The target is an M23 family metallopeptidase from Vibrio vulnificus.

Target sequence: MPTESYTVAPRSFGSNRGARKYAGCDLYAKEGSRVFAMADGEIMKFYEFYGGTYALEVKHGKAVVRYGEISGRLADGVSIGAKIQQVQHIAYVGKVVLKSGWTGEMLHLEIYDGSATGILRATLSESPYQRRKDLINPTDILNMAQKRLPS

Starting minibinder sequence: MEEDLKYAIDAIEDLISMHKAQEDADESPLGRPVFADLGRTLKRVLSEEEFRDFQAAYRYLAAYGSGEEWIAYLRRLLRLVERKLRAVRQ

This is the structural model for those sequences.
């Protein structure tokens, strides 16, 4: 039986495979699923996202990862400034509840490779996705990780 | 009419919150169906001219719009829908 660290691994790669220039990818996961750190790192920011969910920015070496659509409850010992280890439980998948009646349960993931610094937001003149220039497509990283998993 | 206008308010507020979070609502798996439902609702409650303005704004913003431009437009649309709701309730 796969561990819960596997259950955070990509489930819905197809949703981000079209010609979309979406700033990250969304991985299907049920509300309350545990989110585990991709690598050793430090918690940089935690703030409201949308629809009752939150986002966590984590610096992993040079890279920055934004773990979005999480619940407002972080794992024990996880707070801004905390050092965390690879595969450490850091957060829980949240549930988006929209006023218009739509709901969603997924992990939103954005990865920045660290070749730039500063805030992750950028203007439209800098990027059609209004993100820092070192934004990378996380789908390829997650697809490669999935190919390495045992059958 | 009134229920459609209430739905439109809720949908527009959802879309604003998504753009504020930088979850590009026009491309998001949740934002796209909200926009589709909003479009059908607005067709029922806006004048032909107002609806053409919405369609033109959507095409422009989907191709060229910043998140801030999206939020600014969606706030204008929200005010229009709120005015129509007040008018219906008189």
């Amino acid at each position: 039986m796969p561990t819960e660290s596997y259950t955070v691994a990509p489930r819905s790669f197809g949703s981000n495979r079209g010609a979309r220039k979406y700033a990250g990818c969304d991985l299907y996961a049920k509300e309350g699923s545990r989110v585990f750190a991709m690598a050793d790192g430090e918690i940089m920011k935690f703030y409201e996202f949308y629809g009752g969910t939150y986002a966590l920015e984590v610096k992993h070496g040079k890279a920055v990862v934004r773990y979005g659509e999480i619940s407002g409850r972080l794992a024990d010992g996880v707070s801004i400034g905390a050092k965390i280890q690879q595969v450490q439980h850091i957060a829980y998948v949240g549930k988006v509840v929209l006023k218009s009646g739509w709901t969603g349960e997924m992990l939103h993931l954005e990865i920045y490779d660290g070749s730039a610094t500063g805030i992750l937001r950028a203007t439209l003149s800098e990027s059609p996705y209004q993100r820092r220039k070192d934004l990378i497509n996380p789908t390829d990283i997650l697809n490669m990780a999935q190919k390495r998993l045992p059958s | 009419m009134e229920e459609d206008l209430k739905y439109a308010i809720d949908a527009i507020e959802d879309l604003i919150s998504m753009h504020k979070a930088q979850e590009d609502a026009d491309e998001s798996p949740l934002g796209r169906p909200v926009f589709a439902d909003l479009g059908r609702t607005l067709k029922r409650v806006l004048s032909e001219e107002e609806f053409r303005d919405f369609q033109a704004a959507y095409r422009y913003l989907a191709a060229y719009g910043s998140g801030e431009e999206w939020i600014a437009y969606l706030r204008r649309l929200l005010r229009l829908v709120e005015r129509k709701l007040r008018a219906v309730r008189q």

Every structure and binding outcome described here is a computational prediction, not a measurement.

The first variant changes V34H in the binder's second helix, and predicted binding is much weaker. Histidine still touches the target's W102, as valine did, but the binder shifts: its A21 leaves target Y50, and its Q22 leaves target R121 and R131. A larger, more polar side chain may sit poorly against the tryptophan.

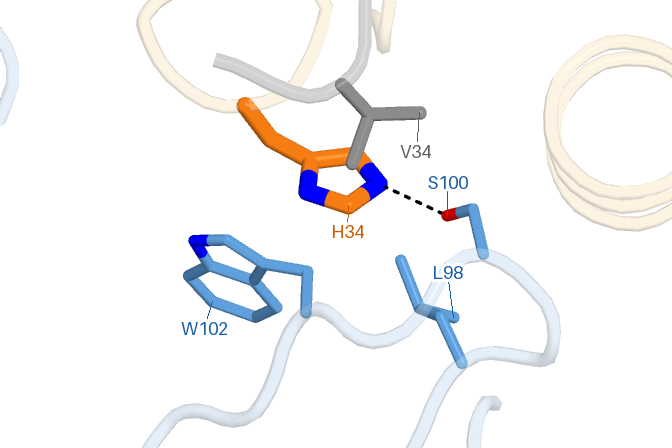
V34H beside target L98, S100 and W102, with the old side chain gray, the new one orange and target residues blue. These views use one predicted model apiece and draw its polar contacts as dashes; the text follows the consensus of the predictions, so the two can differ.

D14Y, in the first helix, brings a large predicted loss. The aspartate rests against target L98 and K99, hydrogen bonding to the backbone of K99 and S100 and to the serine itself. With tyrosine, the model cannot place the binder reliably, probably because a bulky ring cannot reproduce those bonds.

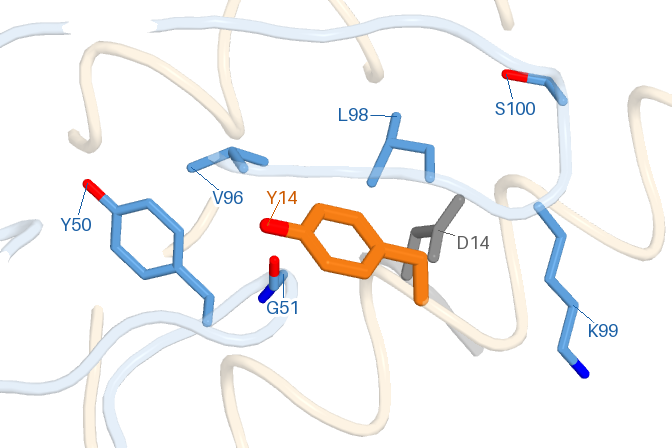
D14Y with target Y50, L98, K99 and S100.

With P29S, predicted binding is about the same. This loop proline only grazes target D26 and M106, while serine hydrogen bonds to the first and packs against the second. The added contacts bring no clear benefit, so the starting sequence remains the working design.

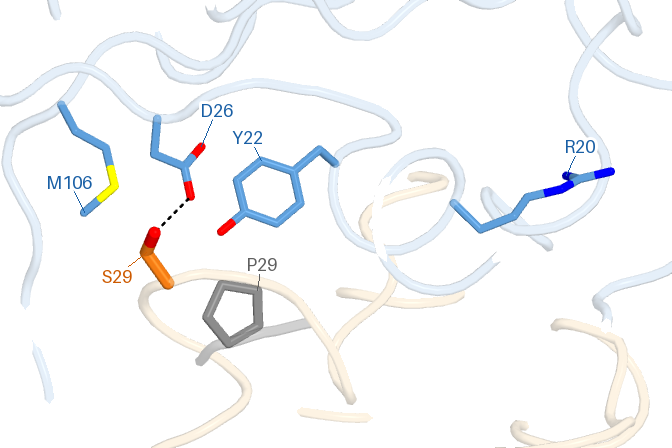
P29S near target D26 and M106.

A11S also leaves predicted binding essentially unchanged. Alanine in the first helix hardly reaches target S100, and the similarly small serine gets no better purchase.

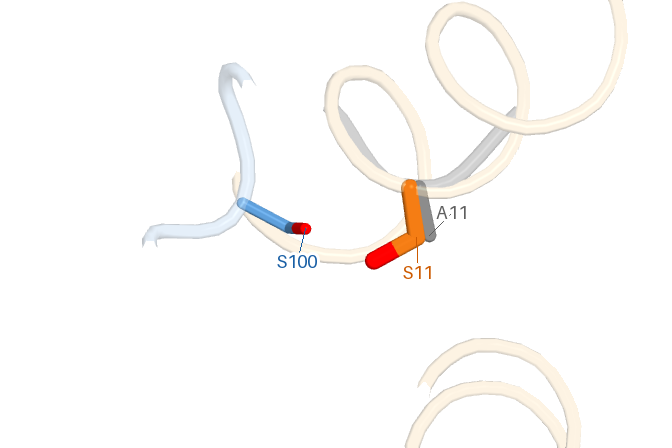
A11S and target S100.

The loop change E27A ranks level with the working design. Glutamate only brushes target R20 and Y22, and alanine lies against target R17 instead. The acid seems to contribute little here.

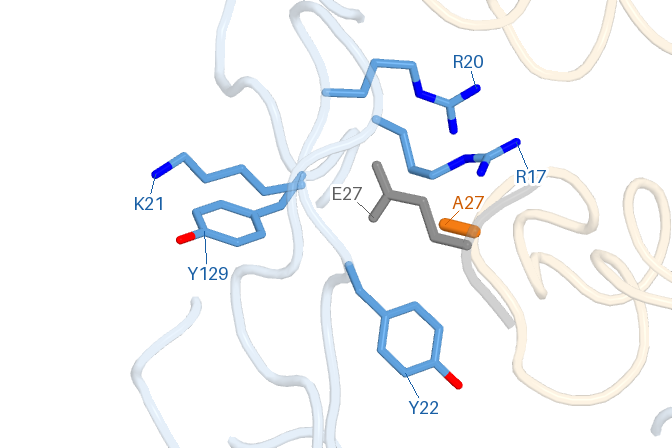
E27A among target R17, R20 and Y22.

Pairing A11E with D14Y is predicted to weaken binding sharply. No reliable binding arrangement emerges to replace the hydrogen bonds from D14 to the target's K99–S100 loop. D14Y did this alone, so the variant says little about glutamate at position 11.

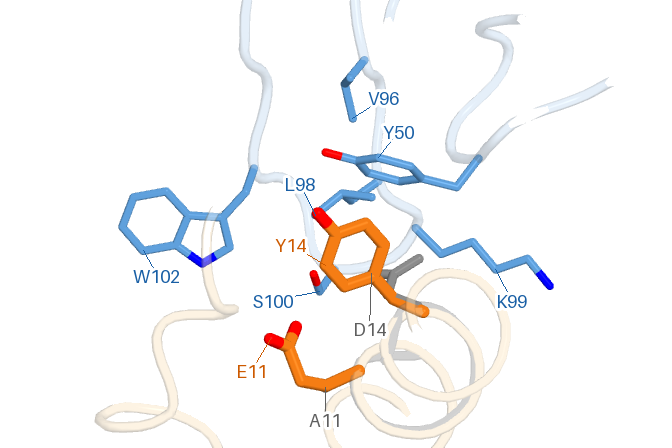
A11E and D14Y near target L98, K99, S100 and W102, with the variant laid onto the earlier design's pose.

A11L together with Q22D gives a predicted gain and becomes the working design. Leucine packs against target S100, which alanine scarcely reached. In the loop after the first helix, glutamine lay against target R121 and R131; aspartate forms a salt bridge with R121 and keeps the backbone hydrogen bond to R131. The binder's Y7 also gains a hydrogen bond to target W102. Fuller packing and an acid among arginines are both plausible explanations, but neither change is tested alone.

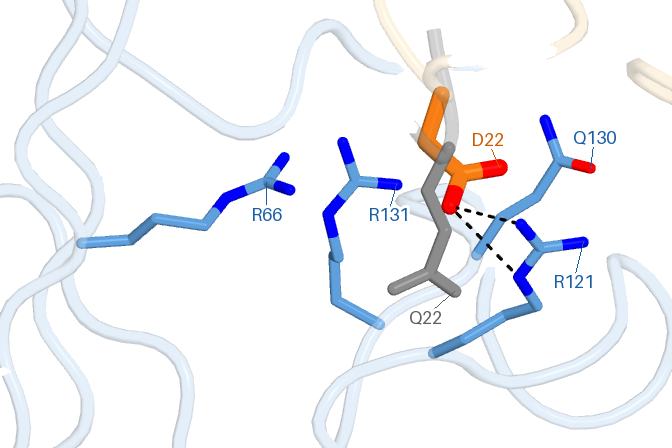
Q22D with target R66, R121, Q130 and R131.

Combining E13D and L30M makes no real difference to predicted binding. The shorter acid in the first helix preserves the salt bridge to target K99. In the second helix, methionine covers the same largely hydrophobic patch as leucine, target V96, L98, W102 and T103, and also reaches Y50. Both changes conserve the chemistry, and neither is kept.

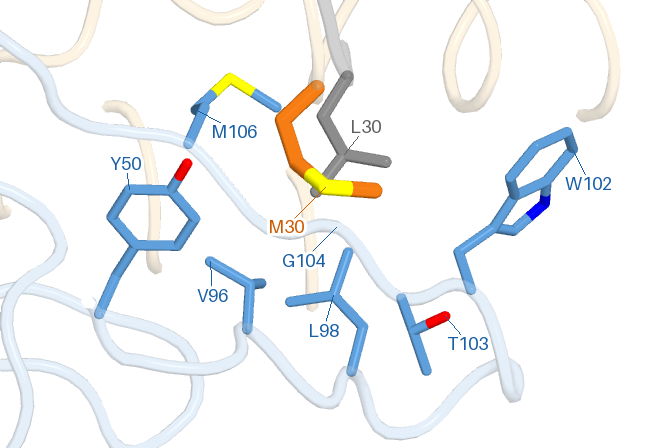
L30M against target Y50, V96, L98, W102 and T103.

D10F makes the design far less likely to bind, by the model. The aspartate, in the first helix, sits against target K99 and S100, and with phenylalanine there is no dependable pose. This polar, positively charged spot may suit a small acid better than a greasy ring.

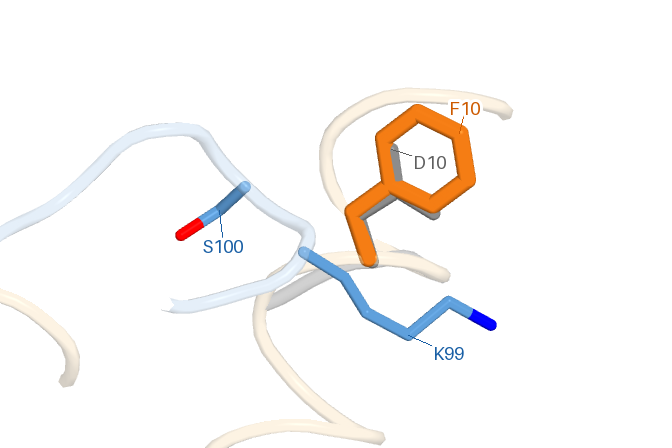
D10F beside target K99 and S100, with the variant laid onto the earlier design's pose.

Predicted binding is much weaker with D14K and M18K, both in the first helix. One replaces the hydrogen bond acceptor at the target's K99–S100 loop with a positive charge, and the other puts a charge where methionine packed on target Y50. The model finds no convincing complex. Losing D14 could be enough, leaving the effect of M18K unknown.

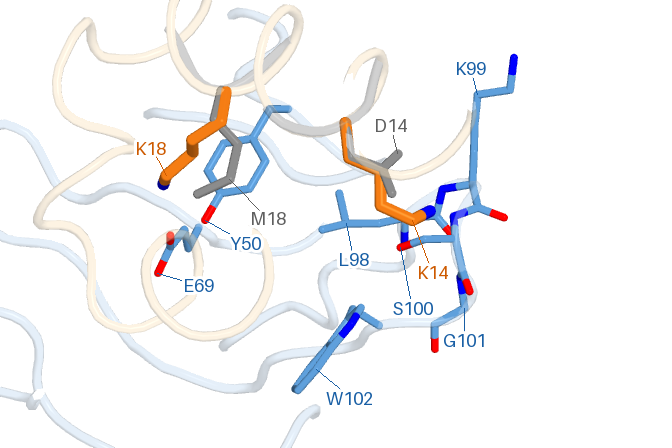
D14K and M18K near target Y50, L98, K99 and S100, with the variant laid onto the earlier design's pose.

Q55M, in the third helix, has no appreciable effect on predicted binding. Neither side chain keeps up a contact with the target.

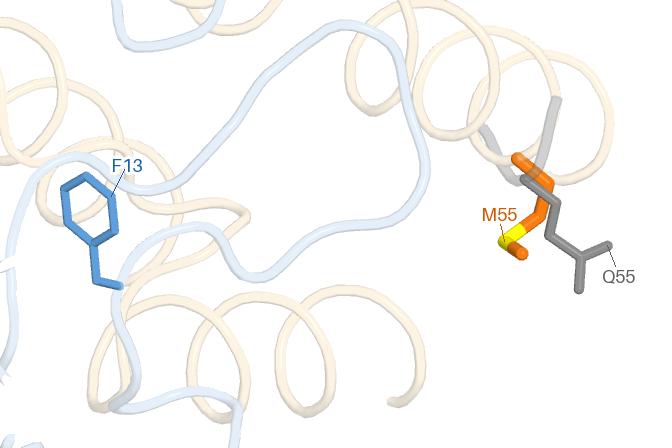
Q55M, with target F13 drawn.

D37N ranks lower than the working design. This second-helix aspartate both packs against target W102 and hydrogen bonds to it, whereas asparagine retains only the packing. The two are almost the same size, which suggests that the charged carboxylate matters as the better acceptor for tryptophan's ring NH.

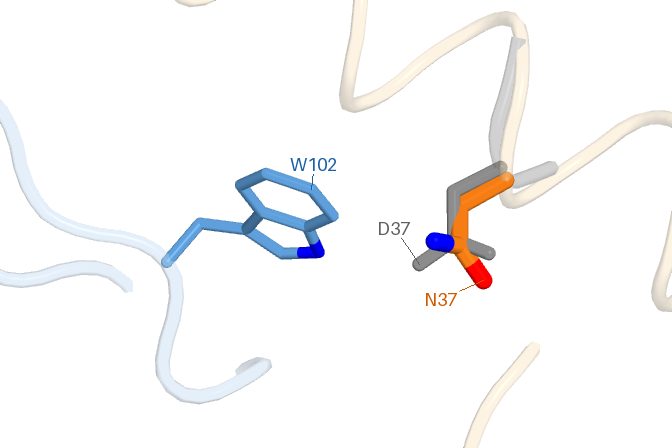
D37N and target W102.

For V34D, the result is a large predicted loss. Valine's contact with target W102 gives way to a complex the model cannot settle on. Taken with V34H, this suggests that position 34 needs a nonpolar side chain, even though an acid serves the same tryptophan well a helical turn away.

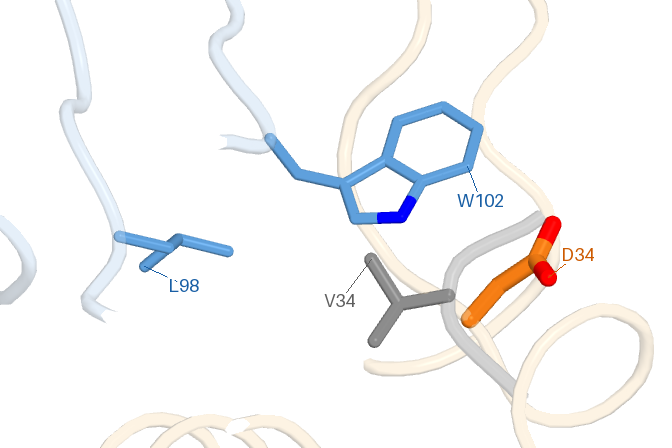
V34D near target L98 and W102, with the variant laid onto the earlier design's pose.

A variant carrying D14L and E27H ranks far lower. Leucine cannot make aspartate's hydrogen bonds to the target's K99–S100 loop. Histidine replaces a glutamate that, in the working design, touches target Y22 and forms a salt bridge with R17. No trustworthy pose results, and the earlier variants point to position 14 as the likelier cause.

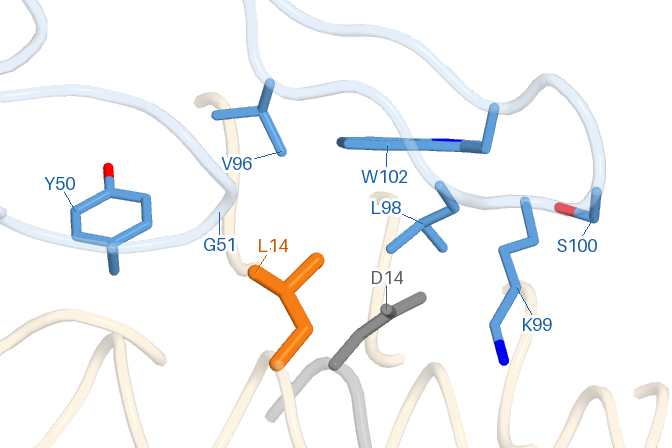
D14L with target Y50, L98, K99 and S100.

E27K is predicted to strengthen binding, and it joins A11L and Q22D in the working design. The local contacts do not explain why: lysine stays against target Y22, but gives up the R17 salt bridge and sits near the like-charged R20. Contacts also rearrange nearby. The binder's K20 now packs on target Y129, and its A21 backbone hydrogen bonds to target R66, while its D22 loses the R121 salt bridge and the backbone bond to R131. The benefit may come from how the whole loop settles.

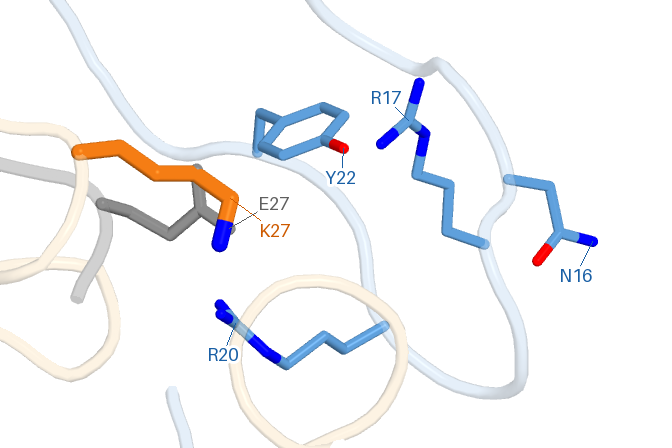
E27K among target R17, R20 and Y22.

With D14P and A21V together, predicted binding falls steeply, and the binder has no well-defined position. Proline removes the hydrogen bonds to target K99 and S100 and tends to disrupt a helix. Valine adds bulk where alanine, further along the first helix, fits against target F49 and Y50. Its effect cannot be separated from the loss of D14.

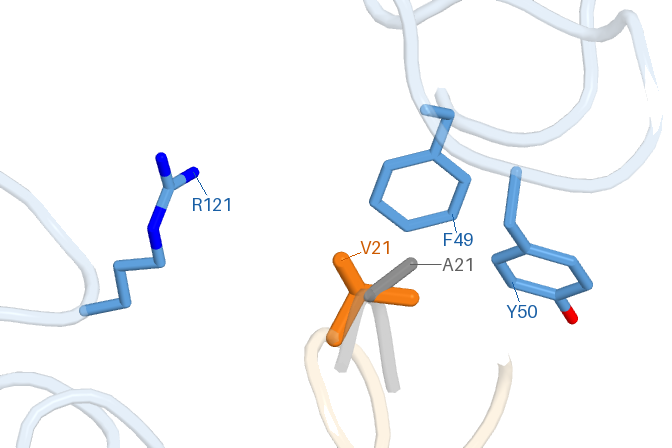
A21V beside target F49, Y50 and R121.

The best design overall carries A11L, Q22D and E27K. It has a confidently modelled interface and ranks far higher than the start.

Final sequence: MEEDLKYAIDLIEDLISMHKADEDADKSPLGRPVFADLGRTLKRVLSEEEFRDFQAAYRYLAAYGSGEEWIAYLRRLLRLVERKLRAVRQ

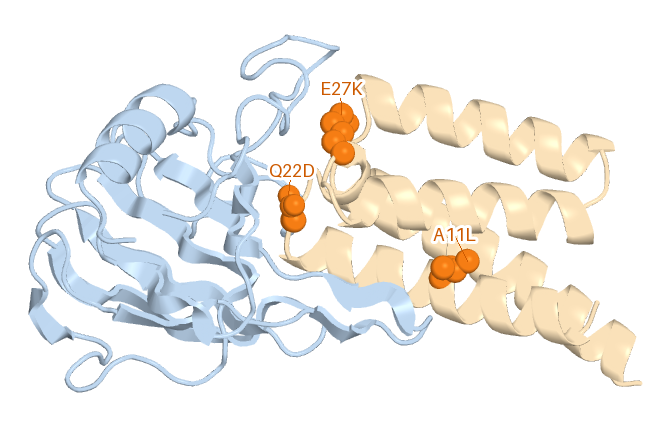
The final complex, with the target pale blue, the binder pale orange and side chains that differ from the start as orange spheres.

The predictions favor a binder that holds the target's L98–W102 stretch with well-placed acids and nonpolar packing. Keep the binder's D14 for its hydrogen bonds to K99 and S100: every variant replacing it ranks far lower, though only tyrosine is tried alone. Beside it, the model prefers aspartate to phenylalanine at position 10, and either acid at 13 can pair with K99. Against the target's W102, it favors valine at 34 and aspartate at 37, with leucine or methionine at 30 covering the neighboring hydrophobic patch. Avoid histidine or aspartate at 34, and even the mild switch to asparagine at 37.

The binder's M18 and A21 rest on the target's Y50, with A21 also meeting F49, though neither is changed in isolation. Further along, the acidic loop of the final design uses its D22, D24 and D26 to form salt bridges with target R20 and R131. The predicted gains come from leucine at 11 paired with aspartate at 22, and from lysine at 27. That lysine cautions against designing by charge alone, since the model prefers it even beside an arginine.